The target is a phage recombinase of the RecA/RadA family from Acetobacteraceae, or possibly a single domain of it. The binding site spans several strands and their neighbouring loops, where aromatic and proline rings lie alongside polar side chains and exposed backbone.

Target sequence: MSVQPVALIPAQAVPGATAALYTAPAGVIARIDSLGVCNVGAVPASVTLYLVPSGSVAGPATATTFGQTVLPGQTWNSPNEIGRVLQPGDAIVAQASASGALTISAGGLLVTVS

Starting minibinder, 90 residues: SMSEEAFEEFKEIAQRQAGLMIEAGAPARAYEIHSDLMQEGFRLMAGGRDTEAEIDRIVRELARALLPLDPRFAPPLRRLRRLMRRVLNS

Predicted starting complex, target first:
Amino acid sequence: MSVQPVALIPAQAVPGATAALYTAPAGVIARIDSLGVCNVGAVPASVTLYLVPSGSVAGPATATTFGQTVLPGQTWNSPNEIGRVLQPGDAIVAQASASGALTISAGGLLVTVS
Amino acid sequence: SMSEEAFEEFKEIAQRQAGLMIEAGAPARAYEIHSDLMQEGFRLMAGGRDTEAEIDRIVRELARALLPLDPRFAPPLRRLRRLMRRVLNS
């Protein structure tokens, strides 16, 4: 068993289409310790986040943040996913109201089970 | 609880409202109010805790913030009320 602090989601654009940005690999349990979204664009945009168990889909049952507005130049730190645990195959899924406006990053802890 | 079909309709309504806010040049405060109220509406529907009174309050507060910007907010606000009532009664 090993424990490592890592970037679960290295800073990247939130896609306009709903997509997984992190999936916990086999043999790994992850805890989300931080998740932030910054609007680098000129207009307000919103982010929707899901924590999707393996075998499930992004939808109302898995949504943890719905349509959170992030204003131009604002960094929003989400309280909603922090402390949540991802089992192997579980995913962090995200969608932005407009592509190219929002940058997401997430950090956490990986537990490798051997 | 909220069906996947109702969730997709709720997203469509939010997208239409966001598009209208962009077209109308809405102030930052309108975006903040919209975000807070739509997230509250989602949590109520998803958690099964919505009531007629809470639905009416959410839609009324959205209308107060949005209708002065553009009368085209009226149809998506009516659609939102109908959707939330449908979820309440399901």

All the structures and effects on binding described here were predicted by a model, and none was measured in a laboratory.

The starting binder met the target mainly through two helices. On helix 1, Phe7 nestled against the target's Tyr50, Gly59, Pro60 and Phe66, while Phe10 and Lys11 also leaned on Phe66. On helix 2, Phe42 covered the target's Pro60, Ala63 and Phe66, and Ser35 and Gln39 made hydrogen bonds along the target's Gly67 to Thr69 stretch. Each mutant was built on the best design so far and compared with it.

Carrying E54A, the binder was predicted to bind far more strongly than the starting design. Position 54 sits on helix 3, and neither glutamate nor alanine kept any lasting contact with the target, so the interface does not explain the gain. Alanine favors helices and may have steadied the binder's own fold. The mutation was carried forward.

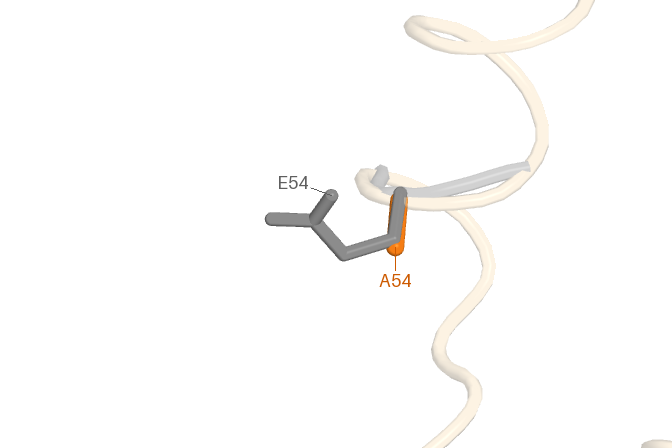
E54A, with no target residue near enough to draw; close-ups show the old side chain in gray, the new one in orange and target residues in blue. These views use one predicted model apiece and draw its polar contacts as dashes; the text counts only contacts that most of the models share.

Introducing F7Q sharply decreased the binder's predicted affinity. Phe7 had rested against the target's Tyr50, Gly59, Pro60 and Phe66, and with glutamine there the model could not place the binder reliably. A flexible polar amide is probably a poor substitute for a flat ring on this largely nonpolar patch.

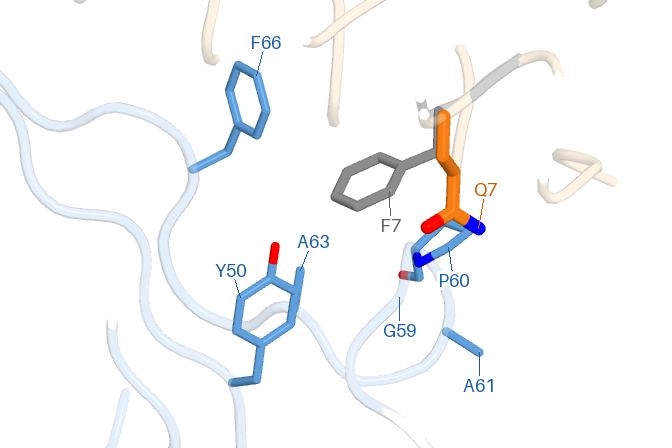
F7Q, laid onto the earlier design's pose, with the target's Tyr50, Gly59, Pro60 and Phe66.

With K11V swapped in, the binder ended up much weaker in the prediction. Lys11 had reached from helix 1 to the target's Phe66, whereas the valine mutant had no convincing bound arrangement. Lysine's long hydrocarbon stem can lie across a ring. Valine is short, branched near the backbone and less comfortable in a helix, any of which might have mattered.

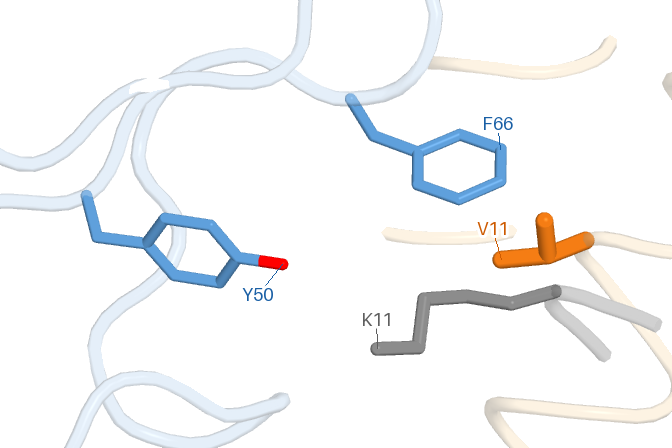
K11V beside the target's Tyr50 and Phe66.

Carrying Q39F+F42G, the binder was expected to be far weaker than the best design so far. On helix 2, Gln39 had touched the target's Phe66 and hydrogen-bonded to Gln68, while Phe42 had covered Pro60, Ala63 and Phe66. The model could not settle on how this mutant would sit. Losing the amide, losing the ring or loosening the helix with glycine could each have been responsible.

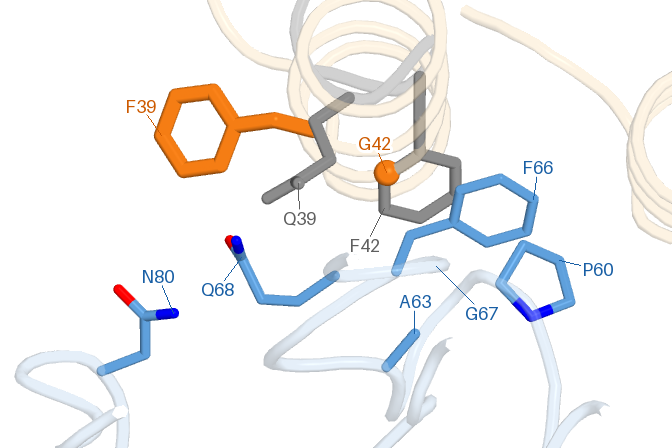
Q39F+F42G, laid onto the earlier design's pose, with the target's Pro60, Ala63, Phe66 and Gln68.

Introducing F7W+F42P greatly lowered the computed affinity. The binder's Trp7 stayed against the target's Tyr50, Pro60 and Phe66, traded Gly59 for Ala63 and hydrogen-bonded to Tyr50. Its Ser35 also gained a hydrogen bond to the target's Thr69. Pro42, however, kept only Phe66 of the surface that Phe42 had covered. A proline within a helix is a natural suspect, but the bulkier tryptophan was never tried alone and may have shared the blame.

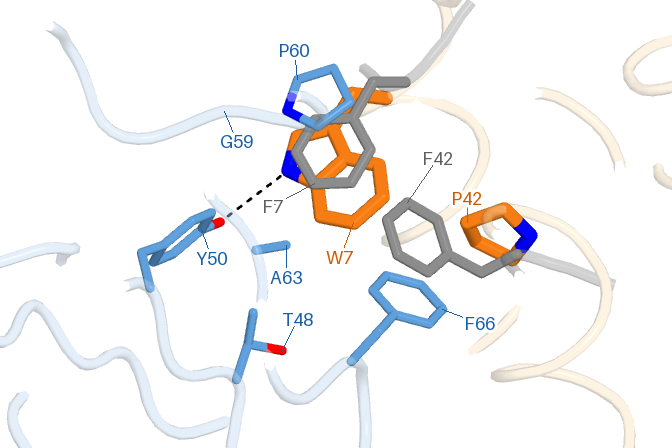
F7W+F42P among the target's Tyr50, Pro60, Ala63 and Phe66.

Swapping in D50I gave a stronger predicted binder. Position 50 lies in a binder loop, and neither aspartate nor isoleucine engaged the target consistently, so the contacts offer no reason for the improvement. D50I joined E54A in the best design so far.

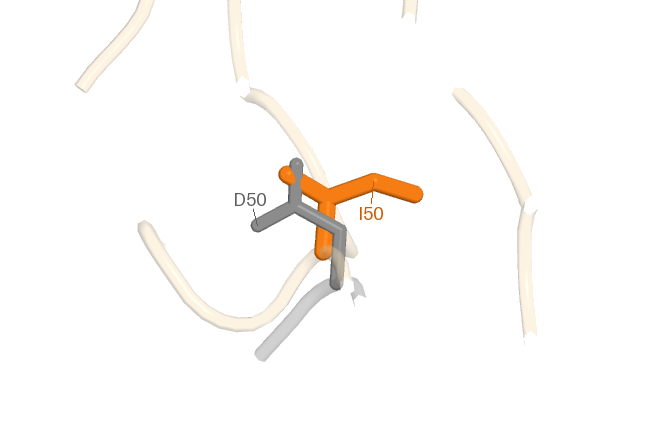
D50I, with no target residue close enough to be drawn.

Carrying A18E+E32I, the binder was modelled as binding more tightly. On helix 1, Ala18 had made no stable contact, but Glu18 reached the target's Ser46 and Ser97 and hydrogen-bonded to both. On helix 2, Ile32 only grazed the target's Leu71, as Glu32 had. Elsewhere, the binder's Gln39 gained a hydrogen bond to the backbone of Phe66 while losing its close packing against Phe66 and Gln68, and Ser35 lost its packing against the target's Thr69. The longer reach at position 18 is a plausible explanation, although neither mutation was tested separately. Both were kept.

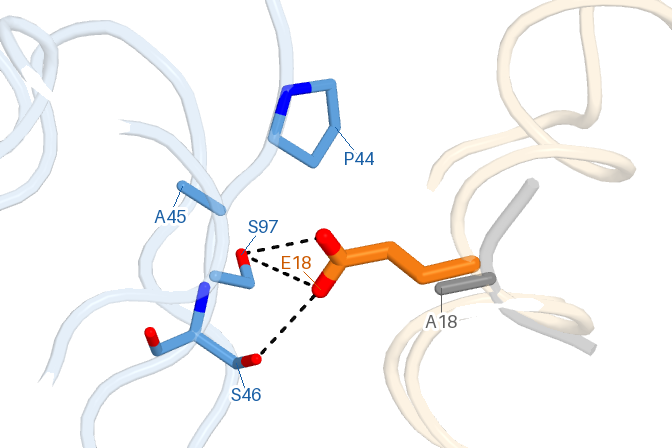
A18E with the target's Pro44, Ala45, Ser46 and Ser97.

Introducing F7Y left the predicted affinity essentially unchanged. Tyrosine preserved the ring's contacts with the target's Tyr50, Gly59, Pro60 and Phe66 and added a hydrogen bond to Tyr50. The ring seems to have been what counted, perhaps because a hydroxyl must give up water to form such a bond. The design retained Phe7.

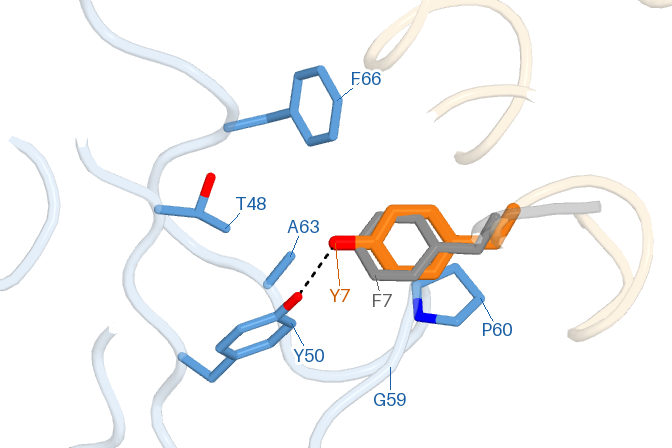
F7Y against the target's Tyr50, Gly59, Pro60 and Phe66.

With F10I+Q39V swapped in, predicted binding ended up far weaker. Ile10 still rested on the target's Phe66, as Phe10 had. Val39 merely brushed that residue and could not replace the hydrogen bonds from Gln39 to the Phe66 backbone and to Gln68. Those lost bonds look like the likelier cause, though a cost from isoleucine cannot be excluded.

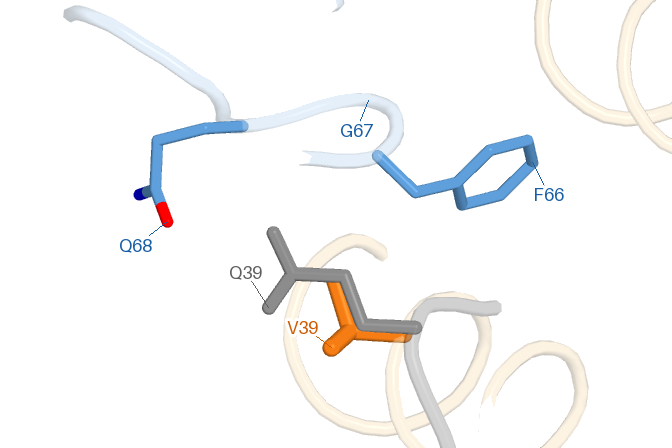
Q39V beside the target's Phe66, Gly67 and Gln68.

Carrying E4L, the binder was predicted to be no different in strength from the best design so far. Near the start of helix 1, Glu4 had skimmed the target's Val57 and Pro60, and leucine made equally faint contact with Ala58, Gly59 and Pro60. The position was probably too peripheral for a greasier side chain to pay off, and the mutation was dropped.

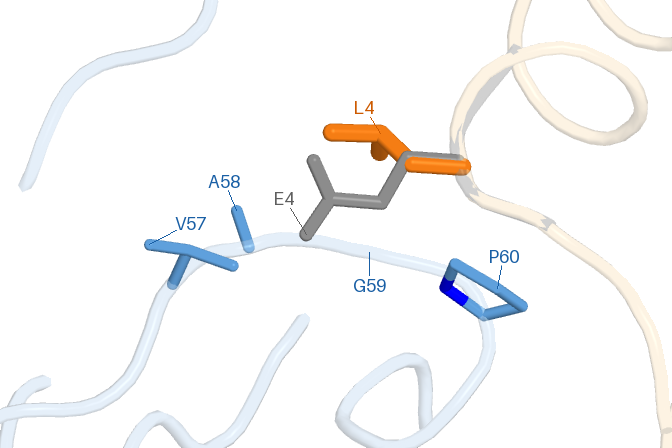
E4L near the target's Val57, Ala58, Gly59 and Pro60.

Introducing E18L made no real difference to the modelled affinity. Leucine gave up the hydrogen bonds to the target's Ser46 and Ser97 and only lightly touched those residues and Ala45. Meanwhile, the binder's Tyr31 picked up the target's Thr69 and Leu71, and Gln39 exchanged its bond to the Phe66 backbone for packing. The glutamate's hydrogen bonds were apparently replaceable, which cautions against crediting them with the gain from A18E+E32I. Glu18 stayed.

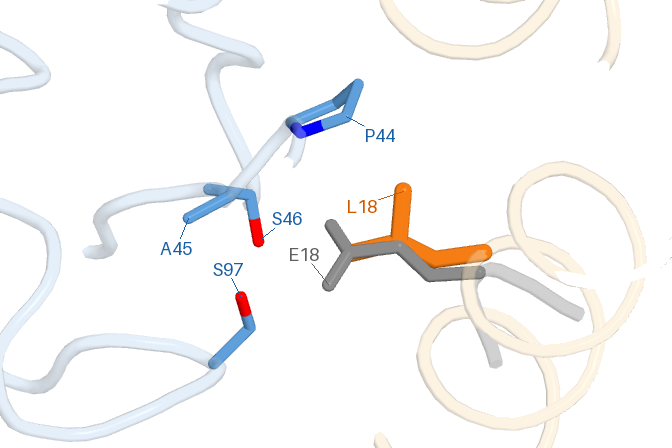
E18L with the target's Pro44, Ala45, Ser46 and Ser97.

Swapping in F7Q, this time on a design that also held A18E+E32I+D50I, again produced a much weaker predicted binder. Here Gln7 hydrogen-bonded to the target's Tyr50 and stayed against Gly59 and Pro60, but the phenylalanine's packing with Tyr50 and Phe66 was gone. The binder's Gln39 also lost its bond to the Phe66 backbone. A new hydrogen bond apparently could not make up for the missing contact between rings.

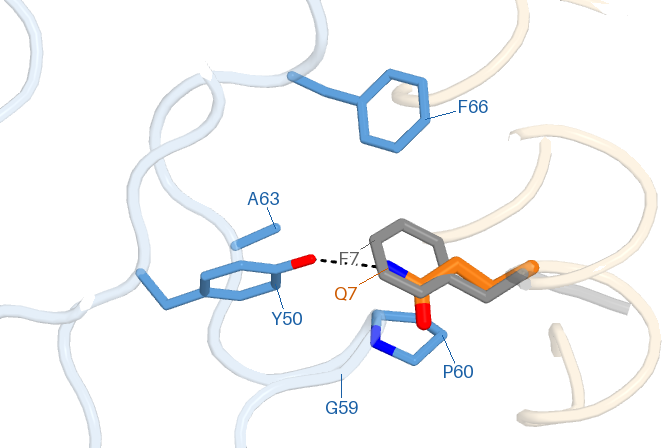
F7Q among the target's Tyr50, Gly59, Pro60 and Phe66.

Carrying K11Y, the binder was expected to hold on about as well as the best design so far. Tyrosine maintained the contact with the target's Phe66 and extended to Gln95. Set beside K11V, this suggests that position 11 needed enough length to reach Phe66 more than it needed a positive charge. The lysine was retained.

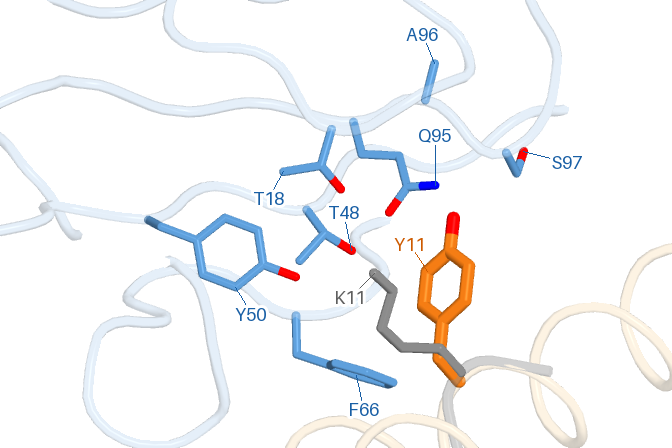
K11Y with the target's Tyr50, Phe66, Gln95 and Ser97.

Introducing Q15L left the computed affinity about where it was. On helix 1, Gln15 had just reached the target's Gln95, while leucine settled against Ser97 instead. The binder's Lys11 gained a hydrogen bond to Gln95, and its Tyr31 met the target's Leu71. These shifts around the rim brought no evident benefit, and the mutation was not kept.

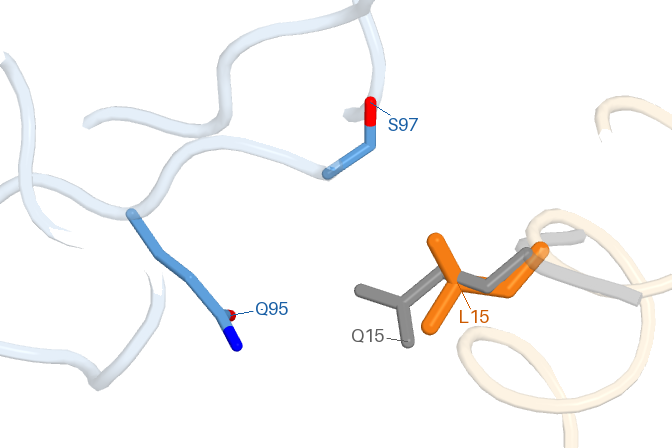
Q15L beside the target's Gln95 and Ser97.

With F7H+Q15E swapped in, the binder came out far weaker in the model. His7 still lay against the target's Tyr50, Gly59 and Pro60 but lost Phe66, while Glu15 brushed Gln95 much as glutamine had. The binder's Gln39 regained packing with Phe66 and Gln68 but lost its backbone hydrogen bond. The resemblance to F7Q points toward the smaller, more polar histidine, although the new charge at position 15 may have contributed.

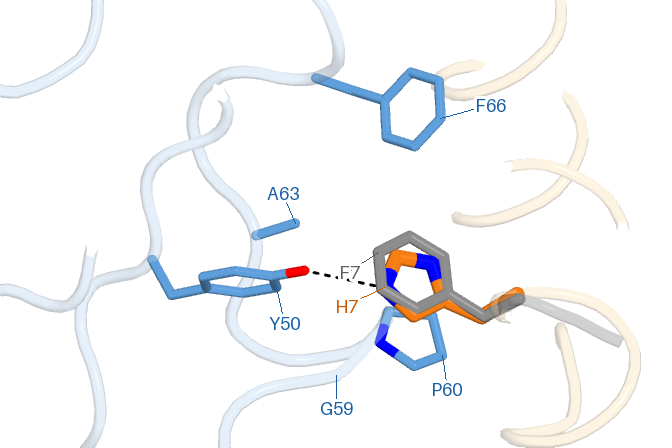
F7H against the target's Tyr50, Gly59, Pro60 and Phe66.

Carrying F10M+Q15S, the binder roughly matched the best design so far in predicted strength. Met10 took over the phenylalanine's contact with the target's Phe66, Ser15 lost the faint touch on Gln95, and the binder's Phe7 additionally reached Ala63. This suggests that a flexible nonpolar chain could serve at position 10 and that Gln15 added little. Neither mutation was carried forward.

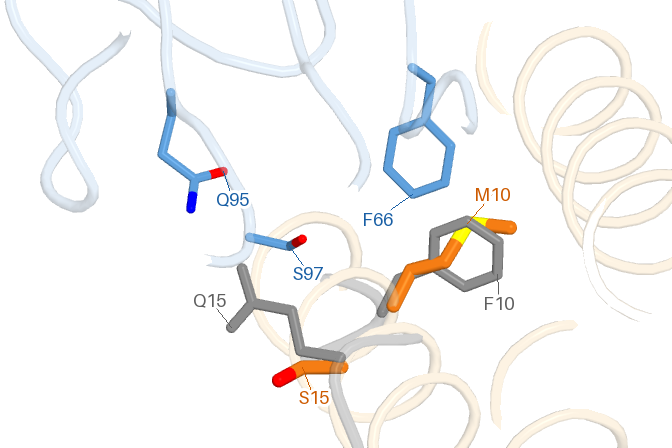
F10M+Q15S with the target's Phe66, Gln95 and Ser97.

Introducing I22L did not appreciably alter the predicted affinity. Both isomers reached from helix 1 to the target's Val43, and in the mutant the binder's Ile32 also sat more snugly against Thr69 and Leu71. The small nonpolar contact at Val43 seemed indifferent to where the side chain branched, and Ile22 remained.

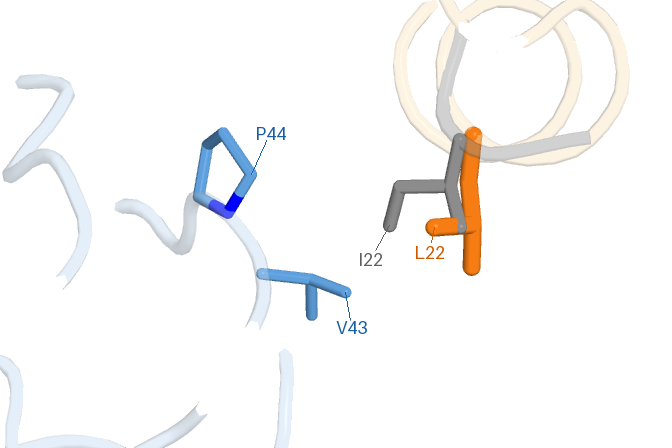
I22L beside the target's Val43 and Pro44.

The best design overall carried A18E+E32I+D50I+E54A. It was predicted to bind far more strongly than the starting design, with a confidently modelled interface.

Final sequence: SMSEEAFEEFKEIAQRQEGLMIEAGAPARAYIIHSDLMQEGFRLMAGGRITEAAIDRIVRELARALLPLDPRFAPPLRRLRRLMRRVLNS

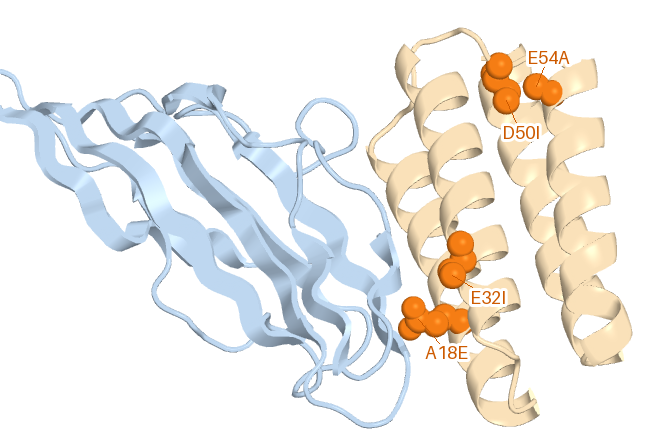
The whole final complex, with the target in pale blue, the binder in pale orange and the side chains that differ from the start as orange spheres.

The predictions favor a binder that surrounds the target's Phe66 and covers the adjoining Tyr50 and Pro60. In the final design, the binder's Phe7, Phe10, Lys11, Ala14 and Phe42 all gathered around Phe66. Position 7 did best with phenylalanine or tyrosine, position 10 accepted phenylalanine or methionine, and position 11 suited a long side chain such as lysine or tyrosine. Phenylalanine remains the safest choice at position 42, though it was only replaced alongside other mutations.

Beside that cluster, the models favor polar side chains that can pair with the target's backbone: Ser35, never varied, for Gly67 and Thr69, and Gln39 for Phe66, with a further bond to Gln68. The binder's outer positions 4, 15, 18 and 22 were more forgiving, and extra hydrogen bonds did not reliably improve predicted binding. Away from the interface, the predictions preferred isoleucine at position 50 and alanine at 54 to acidic residues. They argue against glutamine at position 7 and valine at 11 and, less certainly because the evidence came from double mutants, against histidine at 7, a nonpolar residue at 39, and glycine or proline at 42.